The surface covered by this binder was a long stripe down the helical face of a SlyX homolog from Gammaproteobacteria. Leucines and isoleucines ran along it, interspersed with glutamines and charged side chains. The starting design, an 84-residue minibinder, laid two helices along that stripe.

Target sequence: MEAQALEDKIVDLEIRLSHQDDMLLSLNDVIVSQQQQIALLEKQVQHLGRQMTAVRQSDPGPMIEDSPPPHY

Starting binder: SSELIEEAEFLLERSKVIKKGIKILIEKIEKYLEIGEKSGDPAYKEPIKKYKKLLKQAKKMKKQNDKIEKEIKELLEELEEMER

Here is the predicted structure of the unmutated complex.
């Protein structure tokens, strides 16, 4: 392999490693963001569970959906 | 030349550091997948799907890193032989 070809190969490898550095940082950022979204979702589910319990204790009947039939 | 050998050795060290980072990333993803799958809670269904995509990307990155490292080692052997 000629000297210029070896130098070109070093440059190629450096570029490819720099892309891996960037991708590694990006994937770590995505994982941090995902963990935060999961933690928020878990808190929202807990909050809904507390709201459902509070509704059942203060409103013992099912939700009334229908109005009386119209009077003609 | 000794300058090119030093550059190739530096690239090899960079590749090893990146490999360790990829392994840590894969371990984090796999640990979370284990927790989510053991939970059985439907709330984890979408996070599990996203983490499986991330795992596939990280494993592809590891395969690419293995190839890059092999190429650096072959380059370094050739450069050292030229110095002899």
């Amino acid at each position: 392999m000629e000297a210029q070809a070896l130098e070109d190969k070093i440059v190629d490898l450096e570029i490819r490693l720099s892309h891996q550095d960037d991708m590694l940082l990006s994937l770590n950022d995505v994982i941090v963001s995902q963990q935060q979204q999961i933690a928020l979702l878990e808190k929202q589910v807990q909050h809904l569970g507390r709201q459902m319990t509070a509704v059942r204790q203060s409103d013992p009947g099912p939700m009334i959906e229908d109005s009386p039939p119209p009077h003609y | 030349s000794s300058e090119l050998i030093e550059e190739a050795e530096f690239l090899l060290e960079r590749s090893k550091v990146i490999k360790k980072g990829i392994k840590i990333l894969i371990e984090k993803i796999e640990k979370y997948l284990e927790i989510g799958e053991k939970s059985g809670d439907p709330a984890y269904k979408e996070p599990i799907k996203k983490y499986k995509k991330l795992l596939k990307q990280a494993k592809k990155m590891k395969k690419q890193n293995d190839k890059i490292e092999k190429e650096i080692k072959e380059l370094l052997e050739e450069l050292e032989e030229m110095e002899r």

Every structure and outcome here came from computation, with no affinity measured. Each variant was made from the baseline, the best design up to that point, and compared with it.

## Variant 1: Tyr51 and Met61

With tyrosine 51 to histidine and methionine 61 to isoleucine in place, the binder was predicted to underperform the starting design. Tyr51 had rested against target Ile31 and Gln34, whereas histidine only grazed that region. Ile61 kept a backbone hydrogen bond with target Gln20 but lost methionine's packing against Gln20 and Leu24. Both replacements may have lacked reach.

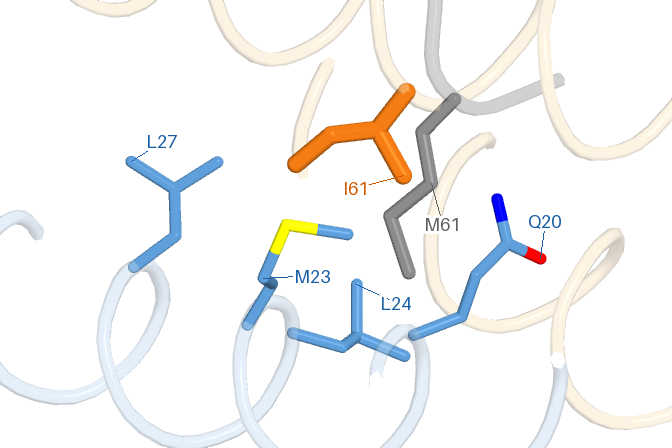
Methionine 61 to isoleucine, with the old side chain gray, the new one orange, and target Gln20, Met23, Leu24 and Leu27 blue. These views use one predicted model apiece and draw its polar contacts as dashes; the text follows the consensus of the predictions, so the two can differ.

## Variant 2: Leu11 and Tyr51

Owing to leucine 11 to threonine and tyrosine 51 to leucine, the modelled complex weakened sharply. Leu11 had nestled among target Ile10, Glu14 and Leu17, far from Tyr51's patch. The variant could not be placed reliably, so its contacts are unknown, but shrinking two separate anchors was plausibly too much.

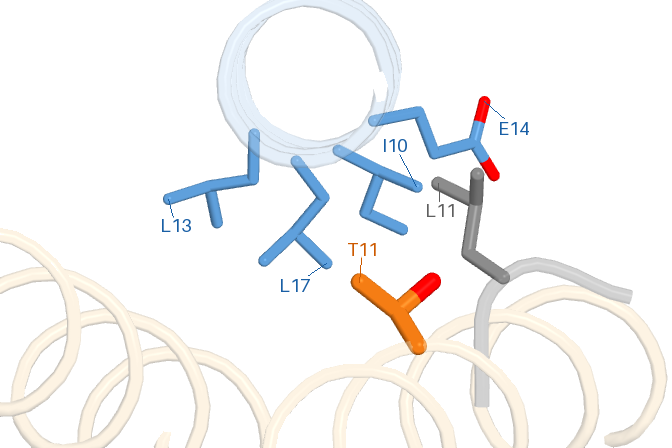
Leucine 11 to threonine, with target Ile10, Leu13, Glu14 and Leu17.

## Variant 3: Leu4 and Ala43

Leucine 4 to methionine and alanine 43 to leucine made for a tighter predicted binder, which became the baseline. Met4 met target Glu7 and Ile10, just as leucine had. At the other end of the interface, Ala43 had hardly reached target Leu41, while Leu43 settled against Leu41 and Glu42. That added nonpolar contact is an appealing explanation, though the edits were not tested separately.

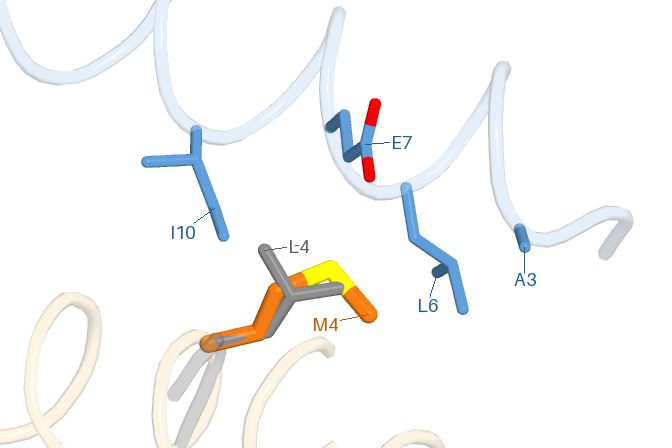
Leucine 4 to methionine, beside target Ala3, Leu6, Glu7 and Ile10.

## Variant 4: Glu3 and Leu54

Scoring glutamate 3 to arginine and leucine 54 to valine suggested better predicted binding, and both were carried forward. Neither residue at position 3 held a steady target contact here. Leu54 had leaned on target Val30, whereas Val54 met Leu27 and Ile31, and binder Lys50 picked up Val30. The smaller side chain may have let the helices nest differently.

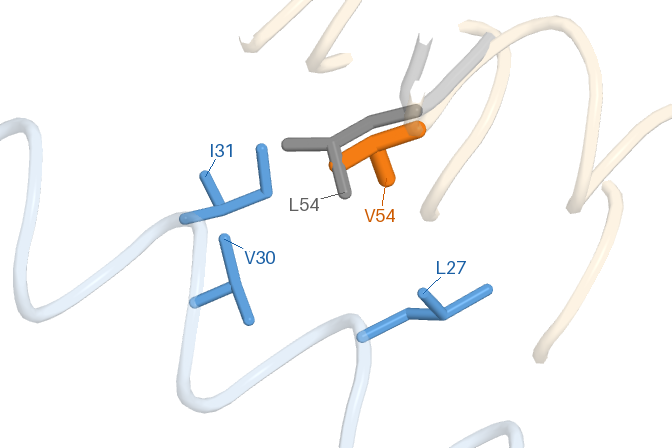
Leucine 54 to valine, with target Leu27, Val30 and Ile31.

## Variant 5: Leu11 and Ile29

What leucine 11 to asparagine and isoleucine 29 to tyrosine did to predicted binding was reduce it. Asn11 retained target Leu17 but let go of Ile10 and Glu14. Tyr29 preserved the contact with target Ile31 and added hydrogen bonds to the target backbone. Those bonds may not have repaid the cost of putting a polar amide on a largely greasy patch.

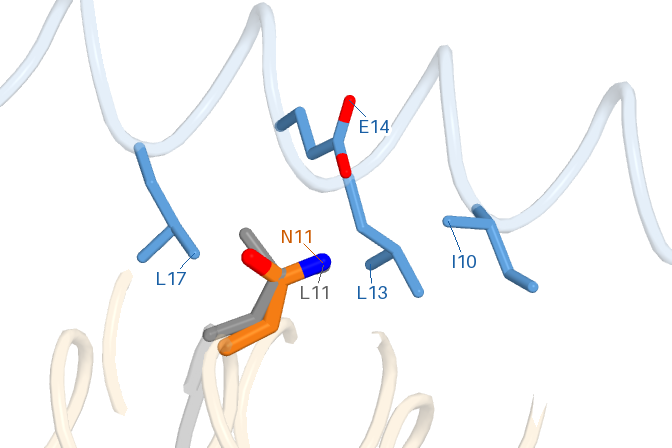
Leucine 11 to asparagine, with target Ile10, Leu13, Glu14 and Leu17.

## Variant 6: Gly36 and Pro47

With glycine 36 to tyrosine and proline 47 to asparagine, the binder outperformed the baseline in the predictions and replaced it. Gly36 had made no steady contact, but tyrosine hydrogen-bonded to target Gln35 and lay against Ile38. Asn47 kept proline's contact with Ile38 while hydrogen-bonding to target Gln34 and Gln37. Pairing the amides around an isoleucine probably helped, and removing glycine and proline may also have steadied the helices.

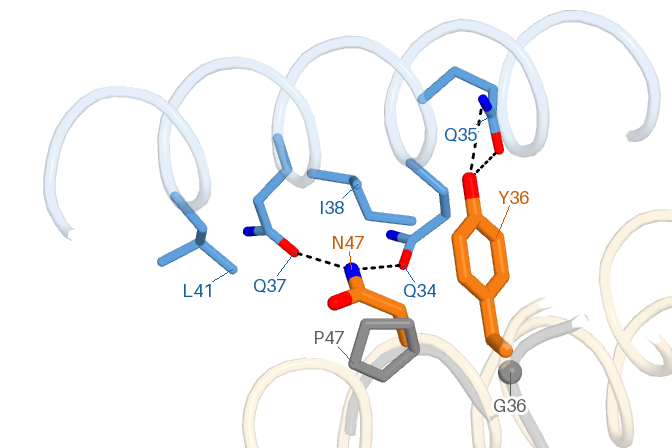
Proline 47 to asparagine and glycine 36 to tyrosine, among target Gln34, Gln35, Gln37 and Ile38.

## Variant 7: Lys50 and Gln57

After lysine 50 to alanine and glutamine 57 to glutamate, the modelled complex held about as well as before, and the baseline stayed. Ala50 gave up target Val30 but kept Gln34, while Glu57 touched target Leu27 as glutamine had. Lysine's contact with Val30 therefore looked dispensable.

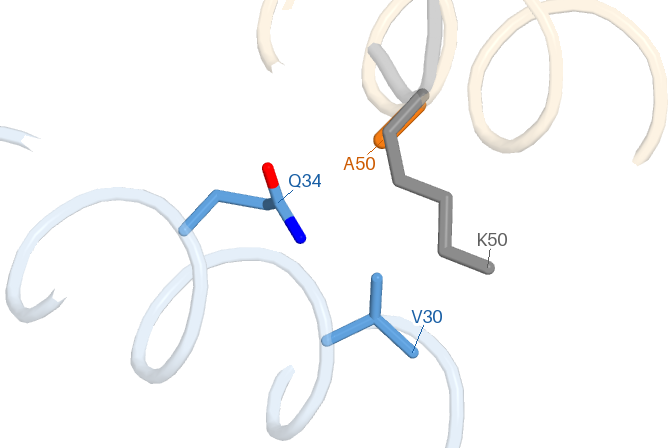
Lysine 50 to alanine, next to target Val30 and Gln34.

## Variant 8: Gln64 and Met82

Glutamine 64 to glutamate and methionine 82 to leucine were predicted to make the binder looser. Gln64 had only brushed target Gln20, and Glu64 formed a salt bridge with target Arg16. However, Leu82 nearly lost methionine's contact with target Leu6, and binder Tyr36 lost its hydrogen bond to Gln35. Exposed salt bridges compete with water, so this one may have been worth little.

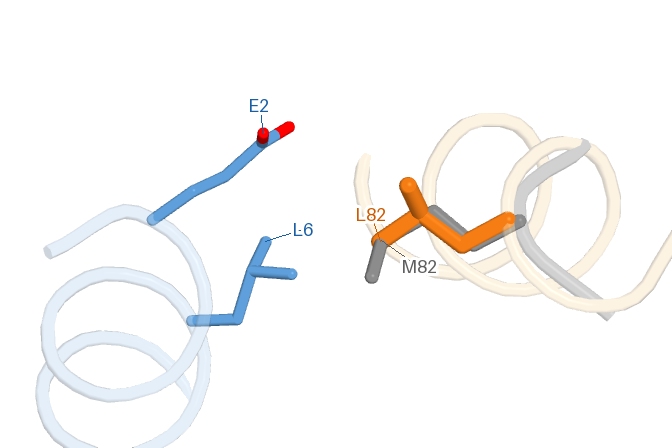
Methionine 82 to leucine near target Glu2 and Leu6, with the old binder overlaid on the new pose.

## Variant 9: Leu25 and Ile68

Calculations on leucine 25 to valine and isoleucine 68 to valine suggested poorer binding. Val25 traded target Asn28 for Ile31. Val68 kept target Arg16 and Leu17 but no longer reached Gln20, which also lost its backbone hydrogen bond with binder Met61. Trimming both side chains may have loosened the middle of the interface.

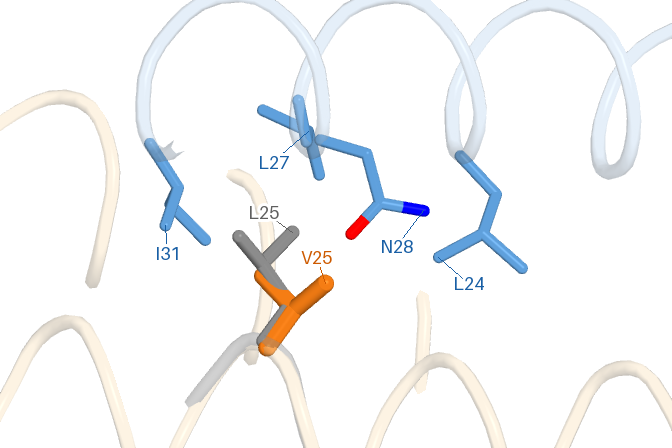
Leucine 25 to valine near target Leu24, Leu27, Asn28 and Ile31, with the old binder overlaid on the new pose.

## Variant 10: Gln64 and Lys67

The effect of glutamine 64 to glutamate and lysine 67 to glutamine was to reduce predicted binding. Both positions had little or no contact before, and both new residues merely skimmed target Arg16, so local contacts explain little. Farther away, binder Tyr36 lost its bond to target Gln35, and Leu43 slipped off target Leu41 and Val45.

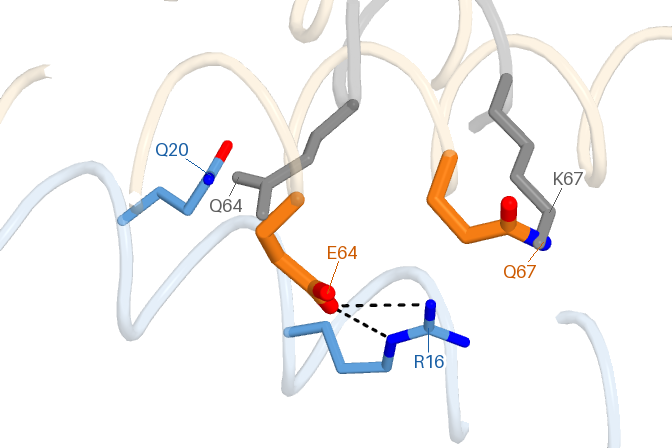
Glutamine 64 to glutamate and lysine 67 to glutamine, with target Arg16 and Gln20.

## Variant 11: Lys28 and Lys31

With lysine 28 to glutamate and lysine 31 to aspartate in place, the binder roughly matched the baseline in the predictions, and neither edit was kept. Position 28 grazed target Asn28 and Ile31 with either charge, and binder position 31 never made a steady contact. These sites seemed too peripheral for charge reversal to matter much.

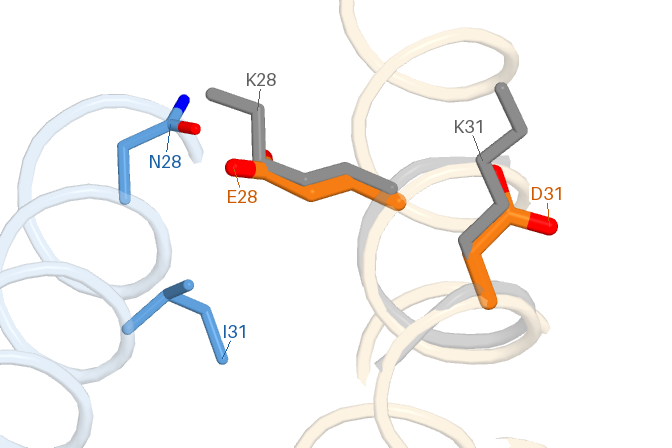
Lysine 28 to glutamate and lysine 31 to aspartate, with target Asn28 and Ile31.

## Variant 12: Gln57 and Met61

Owing to glutamine 57 to glutamate and methionine 61 to leucine, the computed complex became far weaker. Met61 had sat among target Gln20, Met23 and Leu24, but Leu61 appeared several turns away, at Ile31, Gln35 and Ile38. Glu57 likewise left target Leu27. Because Glu57 had been tolerated in variant 7, the loss of methionine's flexible, unbranched chain is the likelier cause.

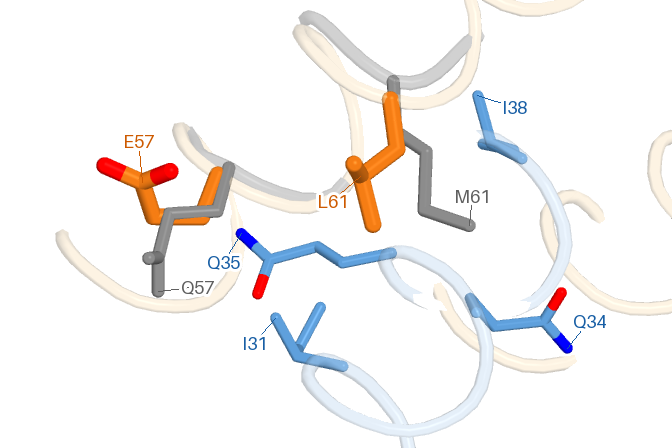
Methionine 61 to leucine and glutamine 57 to glutamate near target Ile31, Gln34, Gln35 and Ile38, with the old binder overlaid on the new pose.

## Variant 13: Leu25 and Met82

Leucine 25 to valine and methionine 82 to leucine gave a binder expected to be looser than the baseline. Val25 gained target Ile31 but lost Leu24 and Asn28, and Leu82 again scarcely reached target Leu6. Each edit had now featured in two setbacks, hinting that length mattered at both sites, although neither was tried alone.

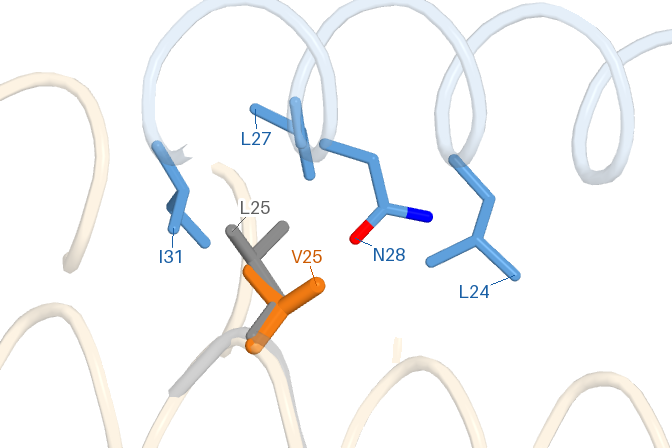
Leucine 25 to valine beside target Leu24, Leu27, Asn28 and Ile31, with the old binder superimposed on the new pose.

## Variant 14: Glu7 and Met61

Scoring glutamate 7 to tryptophan and methionine 61 to histidine pointed to far poorer predicted binding. Trp7 kept target Ile10, added Val11 and hydrogen-bonded to Glu14. His61, though, held only target Met23, giving up Gln20 and Leu24. A rigid, polar ring probably suited this central patch poorly, and the extra contacts elsewhere did not rescue the variant.

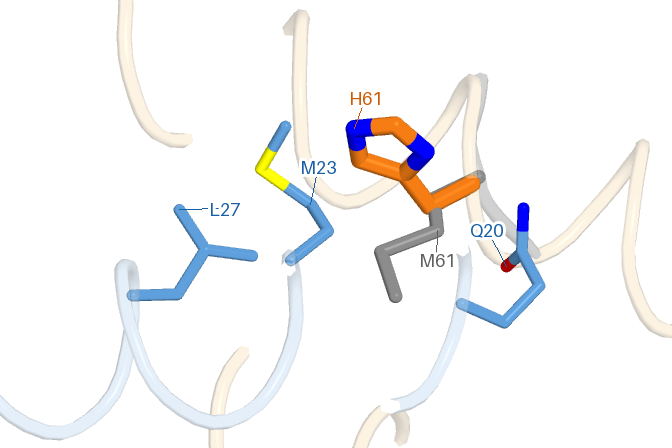
Methionine 61 to histidine near target Gln20, Met23 and Leu27, with the old binder overlaid on the new pose.

## Variant 15: Ile68 and Glu78

Isoleucine 68 to valine and glutamate 78 to isoleucine did essentially nothing to predicted binding, so the baseline stood. Ile78 only brushed target Leu6, where glutamate had rested. As in variant 9, target Gln20 lost both its contact with position 68 and its hydrogen bond with Met61. That these losses were tolerated here shifts suspicion for the earlier setback toward Val25.

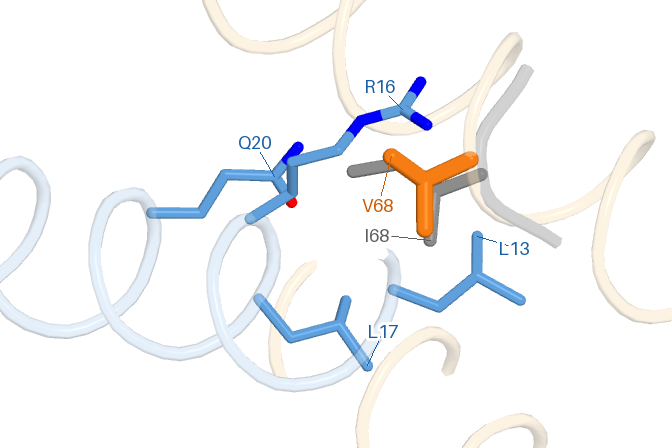
Isoleucine 68 to valine, with target Leu13, Arg16, Leu17 and Gln20.

## Variant 16: Leu43 and Ala58

With leucine 43 to tyrosine and alanine 58 to tryptophan, the binder was predicted to fall far short of the baseline. Leu43 had covered target Leu41 and Val45, and Ala58 had lightly touched target Leu27. No trustworthy arrangement emerged for the variant. One guess is that tryptophan was too bulky for the space alanine occupied.

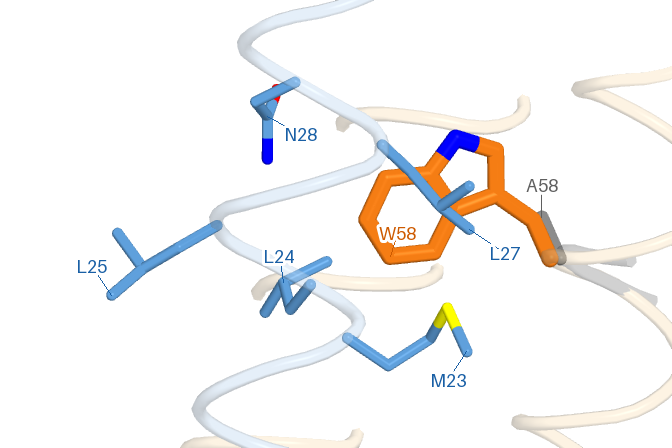
Alanine 58 to tryptophan near target Met23, Leu24, Leu27 and Asn28, with the variant overlaid on the earlier design's pose.

## Variant 17: Arg14 and Tyr51

Following arginine 14 to asparagine and tyrosine 51 to leucine, the modelled complex weakened. Arg14 had formed a salt bridge with target Asp21 and a hydrogen bond with Ser18, while Tyr51 had hydrogen-bonded to target Gln35. The binder now sat differently, with Asn14 near target Leu41 and Leu51 against Met23 and Leu24. The lost polar pairs may have helped fix its position along a repetitive surface.

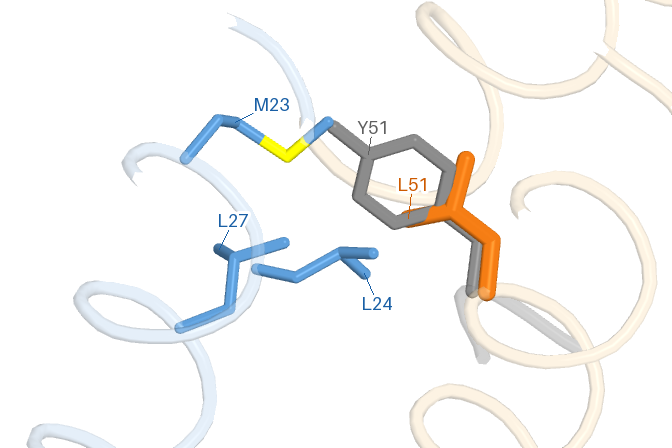
Tyrosine 51 to leucine near target Met23, Leu24 and Leu27, with the old binder overlaid on the new pose.

## What this target wants

The best design was variant 6, predicted to bind far better than the start. It carried glutamate 3 to arginine, leucine 4 to methionine, glycine 36 to tyrosine, alanine 43 to leucine, proline 47 to asparagine and leucine 54 to valine. In its model, Arg3 also formed a salt bridge with target Glu7.

Final binder: SSRMIEEAEFLLERSKVIKKGIKILIEKIEKYLEIYEKSGDPLYKENIKKYKKVLKQAKKMKKQNDKIEKEIKELLEELEEMER

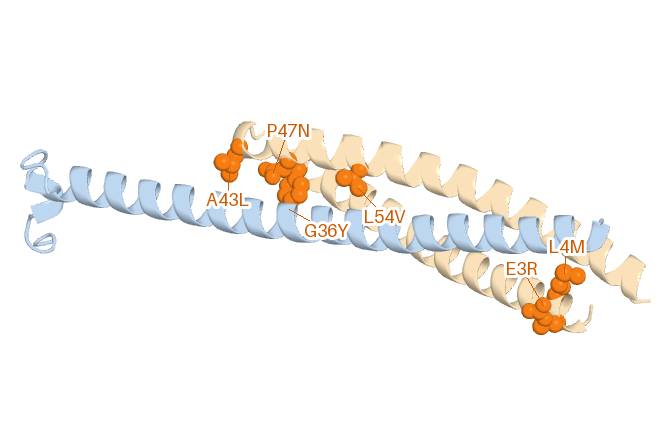
The final complex, with the target pale blue, the binder pale orange and the side chains that differ from the start as orange spheres.

The predictions favored nonpolar coverage of the whole stripe: binder Met4 and Met82 at target Leu6, Leu11 between target Ile10 and Leu17, Leu25 and Met61 around target Leu24, a compact Val54 by target Leu27 and Ile31, and Leu43 at target Leu41. They also favored polar partners alongside it, with binder Arg14 facing target Asp21, and Tyr36, Asn47 and Tyr51 hydrogen-bonding to the glutamines around target Ile38.

Because edits came in pairs, the warnings are inferences. The predictions argued against replacing binder Met61 or Tyr51, putting small polar residues at 11, shortening 25 or 82, or adding bulky rings at 43 and 58 together. Charge changes at 28, 31 and 64 brought no gain. Above all, they favored well-fitted hydrophobic side chains down the middle, with hydrogen-bonding partners at the edges.